Scientist: The target is the EIIB type-1 domain of the Staphylococcus aureus PTS system MurNAc-GlcNAc-specific EIIBC component: QQLAERIIAAVGGMDNIDSVMNCMTRVRIKVLDENKVDDQELRHIDGVMGVIHDERIQVVVGPGTVNKVANHMAELSGVKLGD

The starting binder is: SNEEEEEAMIDAMADDLVDTINELEKQGHGDPKTLKKIAKAFPPKVIERMEKRGDEKILRIAYA

Predicted starting complex, target first:
Amino acid sequence: QQLAERIIAAVGGMDNIDSVMNCMTRVRIKVLDENKVDDQELRHIDGVMGVIHDERIQVVVGPGTVNKVANHMAELSGVKLGD
Amino acid sequence: SNEEEEEAMIDAMADDLVDTINELEKQGHGDPKTLKKIAKAFPPKVIERMEKRGDEKILRIAYA
């Protein structure tokens, strides 16, 4: 399963990602153009349990998955995982 | 000790789950099915901790 790849696509592709970071259960993504984010697609990805819109887009993936997804997204997008 | 570290982690996860539920509810996405799905991703001890702490949000997951 490529959860990170599906999330990247749903938020507008790797070129739309400015930064990725995580908390205990959520991947927090800063995007360049919010209009490219497909909220409904994002919410329907297997492994995405919810989406919260704040300064960053917060994707709820759960405590057992979050670090792996965030690292994979940063790797695929060529961005550094945030502090 | 290892038990103190585990208890601190359980409490931190419970706090994070409460925050997550609160934010989802504020944005109109706090339906019982969604919250129950999220809770299943947490260790059962986290849910038990929420019950012991009296976190009111647990009622939306346990008794939906």

All structures and effects of edits here are computed predictions, not measurements.

What does H to A at binder position 29 do?

Colleague: This loop histidine touches and hydrogen-bonds to target R43. Predicted binding is essentially unchanged, so the starting design remains the current lead. A29 makes no steady contact, which suggests the link to target R43 is dispensable.

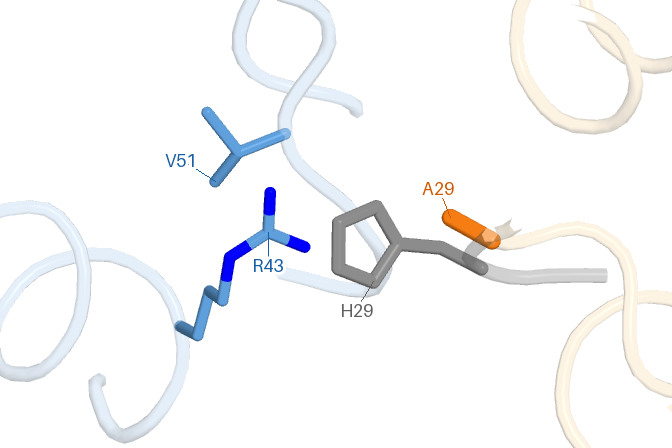
H to A at position 29 near target R43 and V51, with the old side chain gray, the new one orange and target residues blue. Dashes in these pictures mark polar contacts in a single prediction; only those that persist from model to model count as bonds in the text.

Scientist: And E to W at position 23?

Colleague: E23, in the binder's first helix, rests against target I52. The edit is computed to be strongly unfavorable. No reliable pose emerges, so excess bulk is only a possible cause.

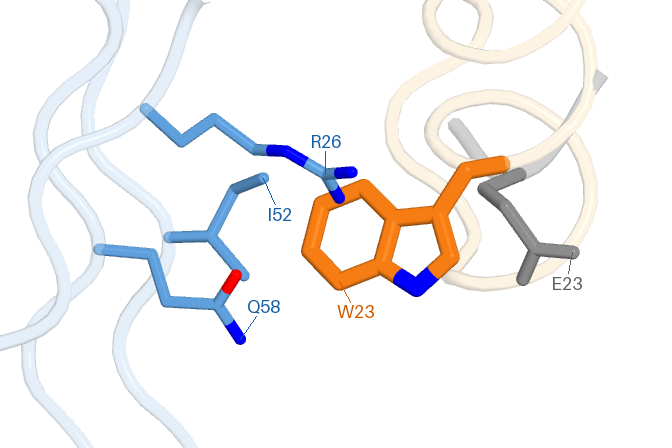
E to W at position 23, with the old binder overlaid on the new pose, near target R26, I52 and Q58.

Scientist: What about D to L at position 16?

Colleague: This first-helix aspartate touches target M24 and T25, hydrogen-bonds to T25 and forms a salt bridge with target R26. Predicted binding is greatly reduced, and the binder's placement becomes uncertain. Leucine can make neither polar interaction, which probably explains the loss.

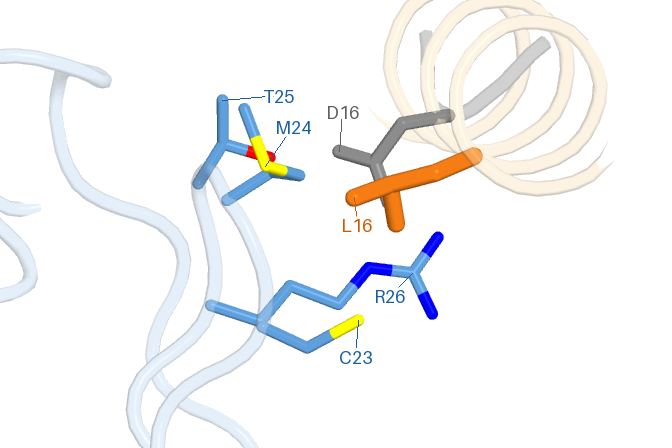
D to L at position 16 beside target C23, M24, T25 and R26.

Scientist: Suppose E to V at position 23 comes with L to W at position 24?

Colleague: Both old side chains lie against target I52. The modelled interaction gets much weaker, with no dependable pose. Crowding is plausible, but this design cannot separate the two edits.

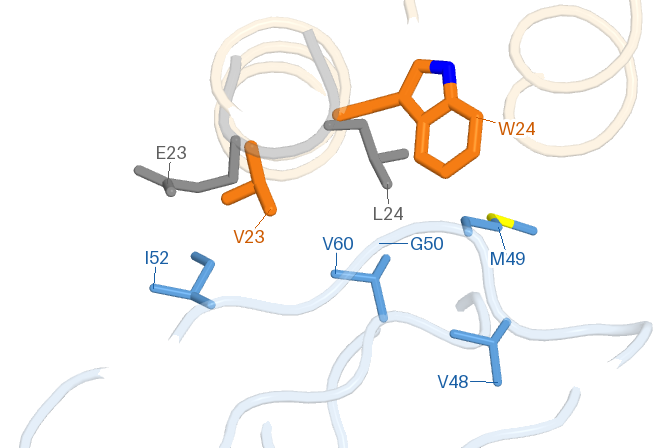
E to V at position 23 and L to W at position 24, with the old binder overlaid, near target M49, G50, I52 and V60.

Scientist: How about Q to Y at position 27, I to S at position 38 and A to V at position 41?

Colleague: Binder Q27 touches target I52 and H53 and hydrogen-bonds to the H53 backbone. In the binder's second helix, I38 meets target M49 and V60, and A41 meets M49. The combination is predicted to destabilize the complex severely. The new contacts are uncertain, and lost hydrogen bonding, lost hydrophobic packing or added bulk could each contribute.

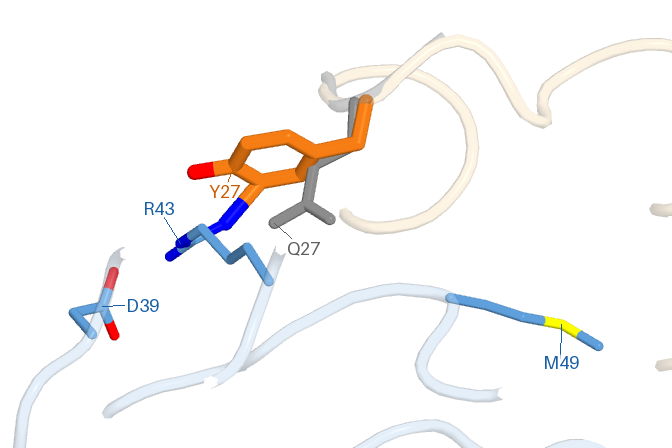
Q to Y at position 27, with the old binder overlaid, near target D39, R43 and M49.

Scientist: What happens with F to N at position 42?

Colleague: This loop phenylalanine lies against target T25 and P63. Predicted binding is about the same, and the edit is not kept. N42 only grazes those residues, while binder M9 gains contact with target M24. The large ring appears unnecessary.

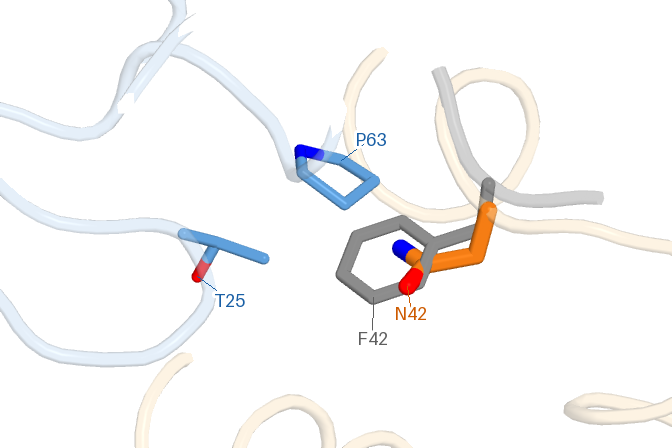
F to N at position 42 beside target T25 and P63.

Scientist: And E to V at position 23 alone?

Colleague: The glutamate touches target I52, and this design is predicted to bind more weakly. V23 retains that contact, but binder T20 loses target V60, and binder Q27 loses its packing against target I52 and H53. Branched valine suits helices less well and may disturb this stretch. The drop is smaller than with tryptophan also at position 24, suggesting that edit adds harm.

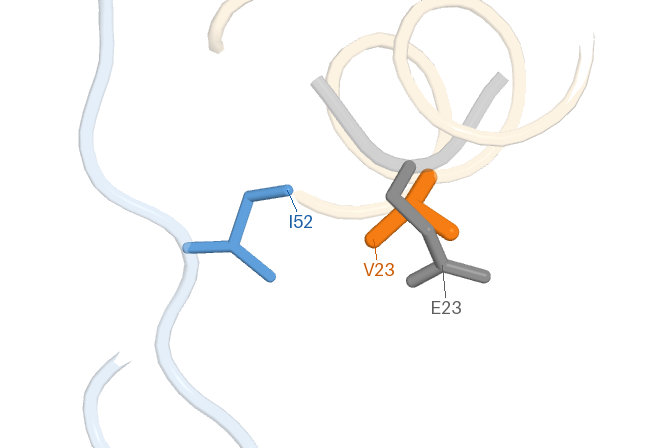
E to V at position 23 beside target I52.

Scientist: What does K to D at position 37 do?

Colleague: This second-helix lysine just brushes target V48 and M49. Predicted binding is roughly unchanged, so the current lead stays. D37 only skims target M49, perhaps too loosely engaged for the charge reversal to matter.

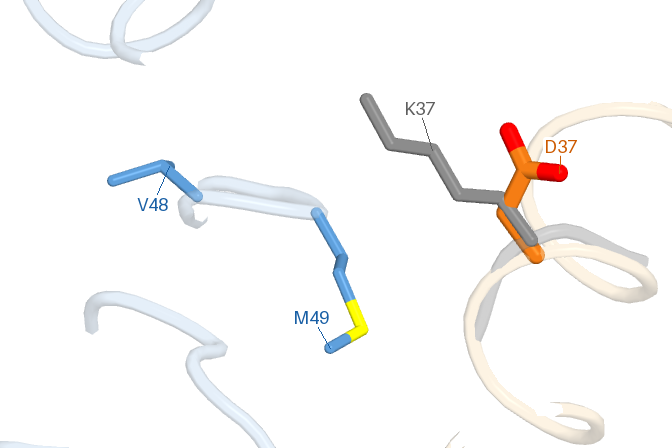
K to D at position 37 near target V48 and M49.

Scientist: And Q to N at position 27?

Colleague: The glutamine contacts target I52 and H53, bonding to the latter's backbone. The edit is computed to be about neutral and is not kept. N27 preserves those interactions, so a shorter amide seems sufficient.

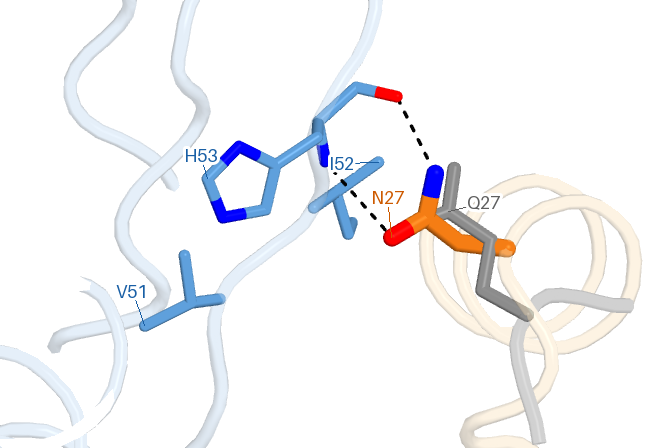
Q to N at position 27 beside target V51, I52 and H53.

Scientist: What about K to R at position 37?

Colleague: The lysine has only glancing contact with target V48 and M49. Predicted binding is slightly improved, making this the current lead. R37 settles against target M49, probably helped by its longer reach, although binder D16 loses a hydrogen bond to target T25.

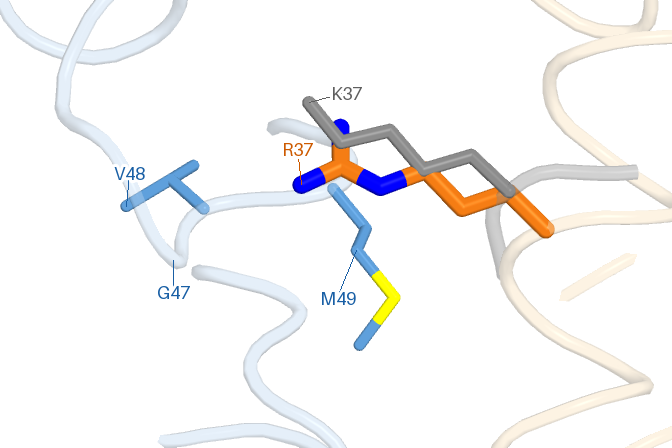
K to R at position 37 near target G47, V48 and M49.

Scientist: With that carried forward, what does L to Y at position 24 do?

Colleague: This first-helix leucine sits against target I52. The design is predicted to bind far more weakly and has no trustworthy pose. Together with the tryptophan design, this suggests little room for large aromatics here.

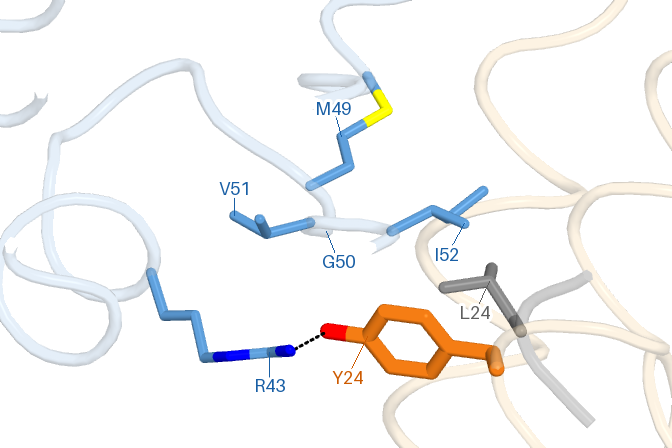
L to Y at position 24 near target R43, M49, G50, V51 and I52.

Scientist: And I to F at position 38?

Colleague: The isoleucine contacts target M49 and V60. The modelled interaction gets weaker. F38 keeps both and reaches target T25, and binder R37 pairs with target D46, but binder D16 loses its salt bridge to target R26 and its contact with M24. The ring may shift the binder at the expense of those interactions.

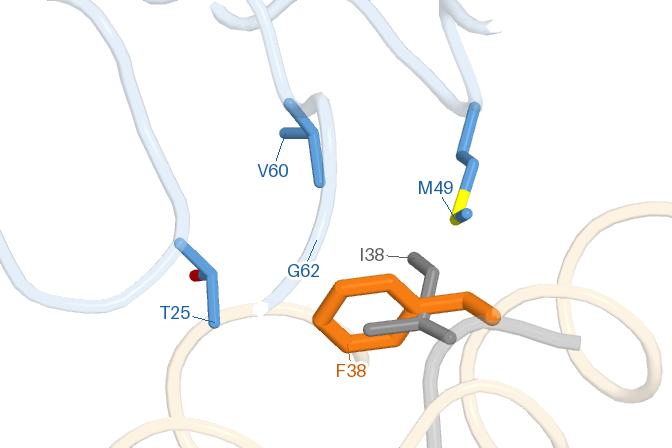
I to F at position 38 among target T25, M49, V60 and G62.

Scientist: How does A to S at position 41 fare?

Colleague: The alanine touches target M49. Predicted binding is effectively unchanged, and the current lead stands. S41 keeps the contact, probably because it is also small. Binder D16 and T20 gain hydrogen bonds to target T25 without evident benefit.

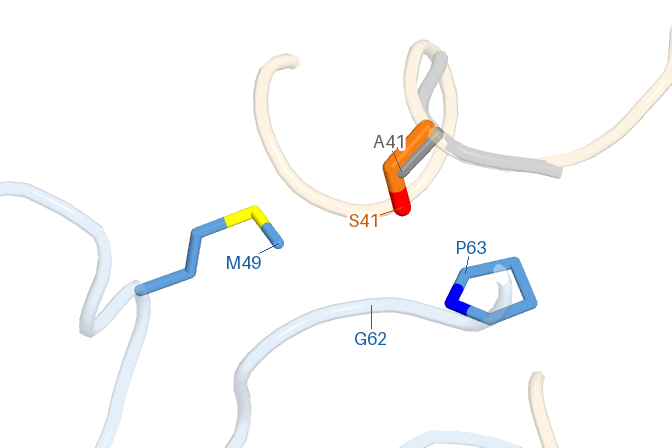
A to S at position 41 near target M49, G62 and P63.

Scientist: What if A to S at position 41 comes with R to M at position 49?

Colleague: Binder A41 touches target M49, while the binder's own R49, in its third helix, has no steady target contact. The pair is computed to be about neutral and is not kept. Serine retains the contact, and the new methionine makes no lasting one, which may be why little changes.

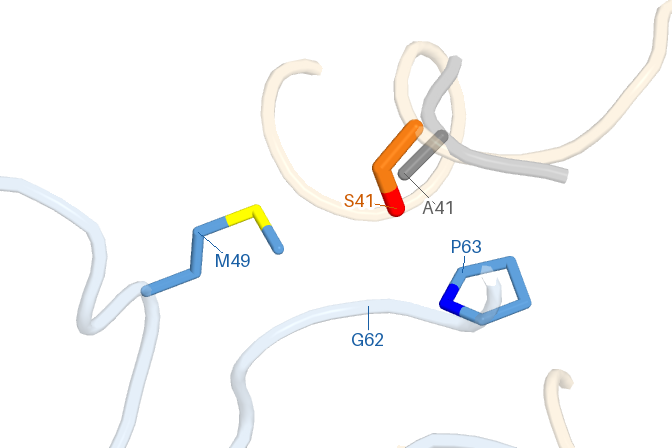
A to S at position 41 in the paired design, with target M49, G62 and P63.

Scientist: And D to N at position 16 with F to L at position 42?

Colleague: In the current lead, D16 touches target C23 and M24, bonds to the target T25 backbone and pairs with target R26. Binder F42 meets target T25 and P63. Predicted binding is reduced. N16 hydrogen-bonds to target T25 and the C23 backbone but lacks the salt bridge, which binder D19 takes up. L42 retains only target P63. The lost charge is a plausible cause, though neither edit is isolated.

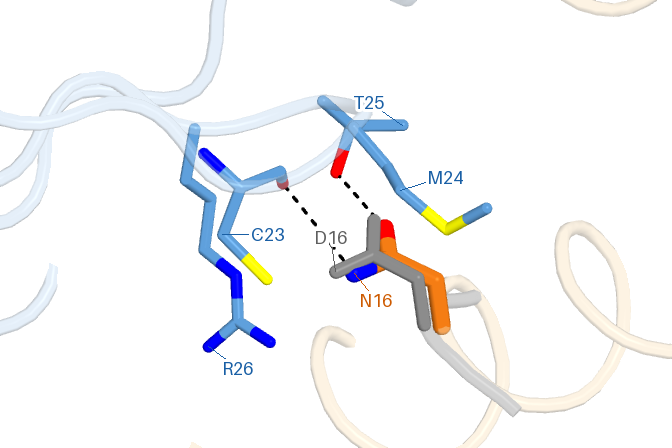
D to N at position 16 beside target C23, M24, T25 and R26.

Scientist: What about A to V at position 39 with A to S at position 41?

Colleague: Both are in the second helix, where A39 has no steady target contact and A41 touches target M49. The pair is predicted to stabilize the complex, and this becomes the current lead. S41 keeps its contact and V39 gains none, so contacts do not explain the result. Since serine alone is neutral, valine seems to matter, perhaps through packing within the binder.

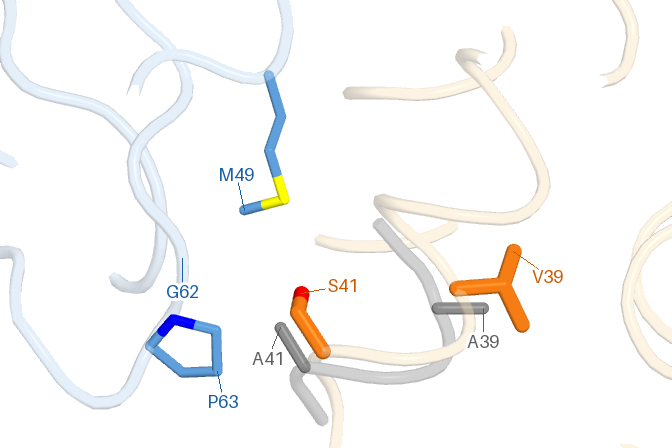
A to V at position 39 and A to S at position 41, with target M49, G62 and P63.

Scientist: From there, what does T to L at position 20 do?

Colleague: This first-helix threonine now touches target T25, R26 and V60 and hydrogen-bonds to R26. The edit is computed to be unfavorable. L20 contacts target R26, I52 and V60, but loses T25 and the hydrogen bond. A small polar side chain probably suits this partly polar spot better.

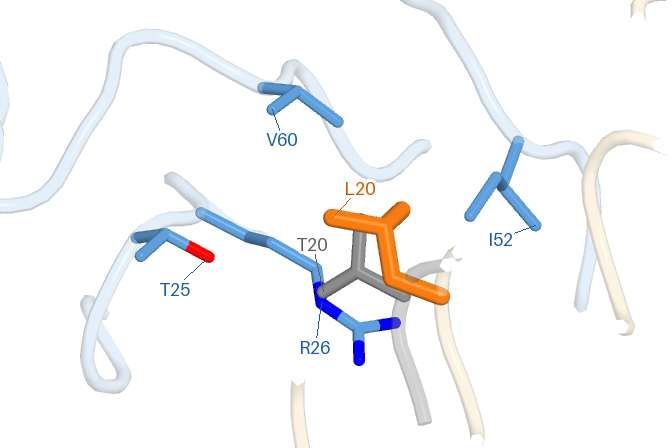
T to L at position 20 among target T25, R26, I52 and V60.

Scientist: How about D to S at position 31, T to V at position 34 and F to H at position 42?

Colleague: Binder D31, in a loop, has no steady target contact, second-helix T34 grazes target M49, and F42 meets target T25 and P63. This design is predicted to bind more tightly and becomes the current lead. S31 and V34 engage no more than their predecessors, and H42 keeps only target T25. Binder D16 trades its bond to that threonine's backbone for one to its side chain. These contacts offer no clear explanation, and no single edit can be credited.

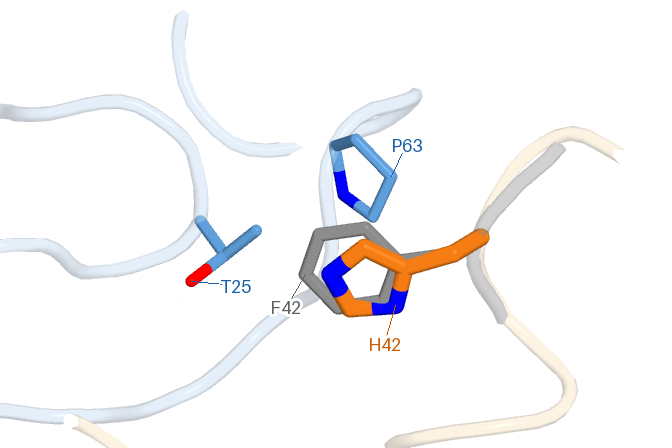
F to H at position 42 beside target T25 and P63.

Scientist: And S to A at position 41?

Colleague: The serine rests against target M49. Predicted binding is about unchanged, so serine stays. Alanine makes the same contact, supporting the inference that binder V39 supplies the earlier gain.

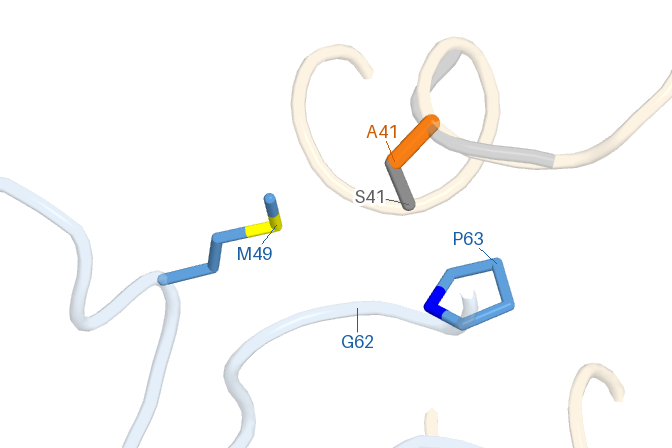
S to A at position 41 near target M49, G62 and P63.

Scientist: Which design is best overall?

Colleague: The current lead, carrying S31, V34, R37, V39, S41 and H42. Its predicted binding is greatly improved over the start, though the modelled interface is only moderately confident. Its sequence is: SNEEEEEAMIDAMADDLVDTINELEKQGHGSPKVLKRIVKSHPPKVIERMEKRGDEKILRIAYA

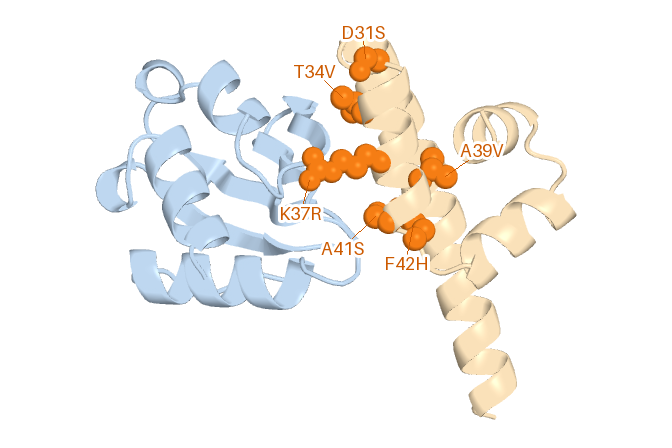
The final complex, with the target pale blue, the binder pale orange and side chains that differ from the start as orange spheres.

Scientist: What does this target want from a binder?

Colleague: Along the first helix, the predictions favor aspartate at position 16 to engage target T25 and R26, and a small hydrogen-bonding threonine at 20 between target R26 and V60. Binder M9, A12 and M13 cover target M24, while binder E23 and L24 lie against target I52. Either glutamine or asparagine at 27 can bond to the target H53 backbone.

In the second helix, they favor isoleucine at 38 against target M49 and V60, and a small residue at 41. Arginine is slightly preferred at 37, where in the final model it touches target M49, pairs with D46 and bonds to the V48 backbone. Valine at 39 appears to help indirectly, and binder S31, V34 and H42 are favored as a group. Positions 29 and 42 seem tolerant.

The predictions argue against removing the charge at 16, placing leucine at 20 or valine at 23, and putting large aromatics at 23, 24 or 38.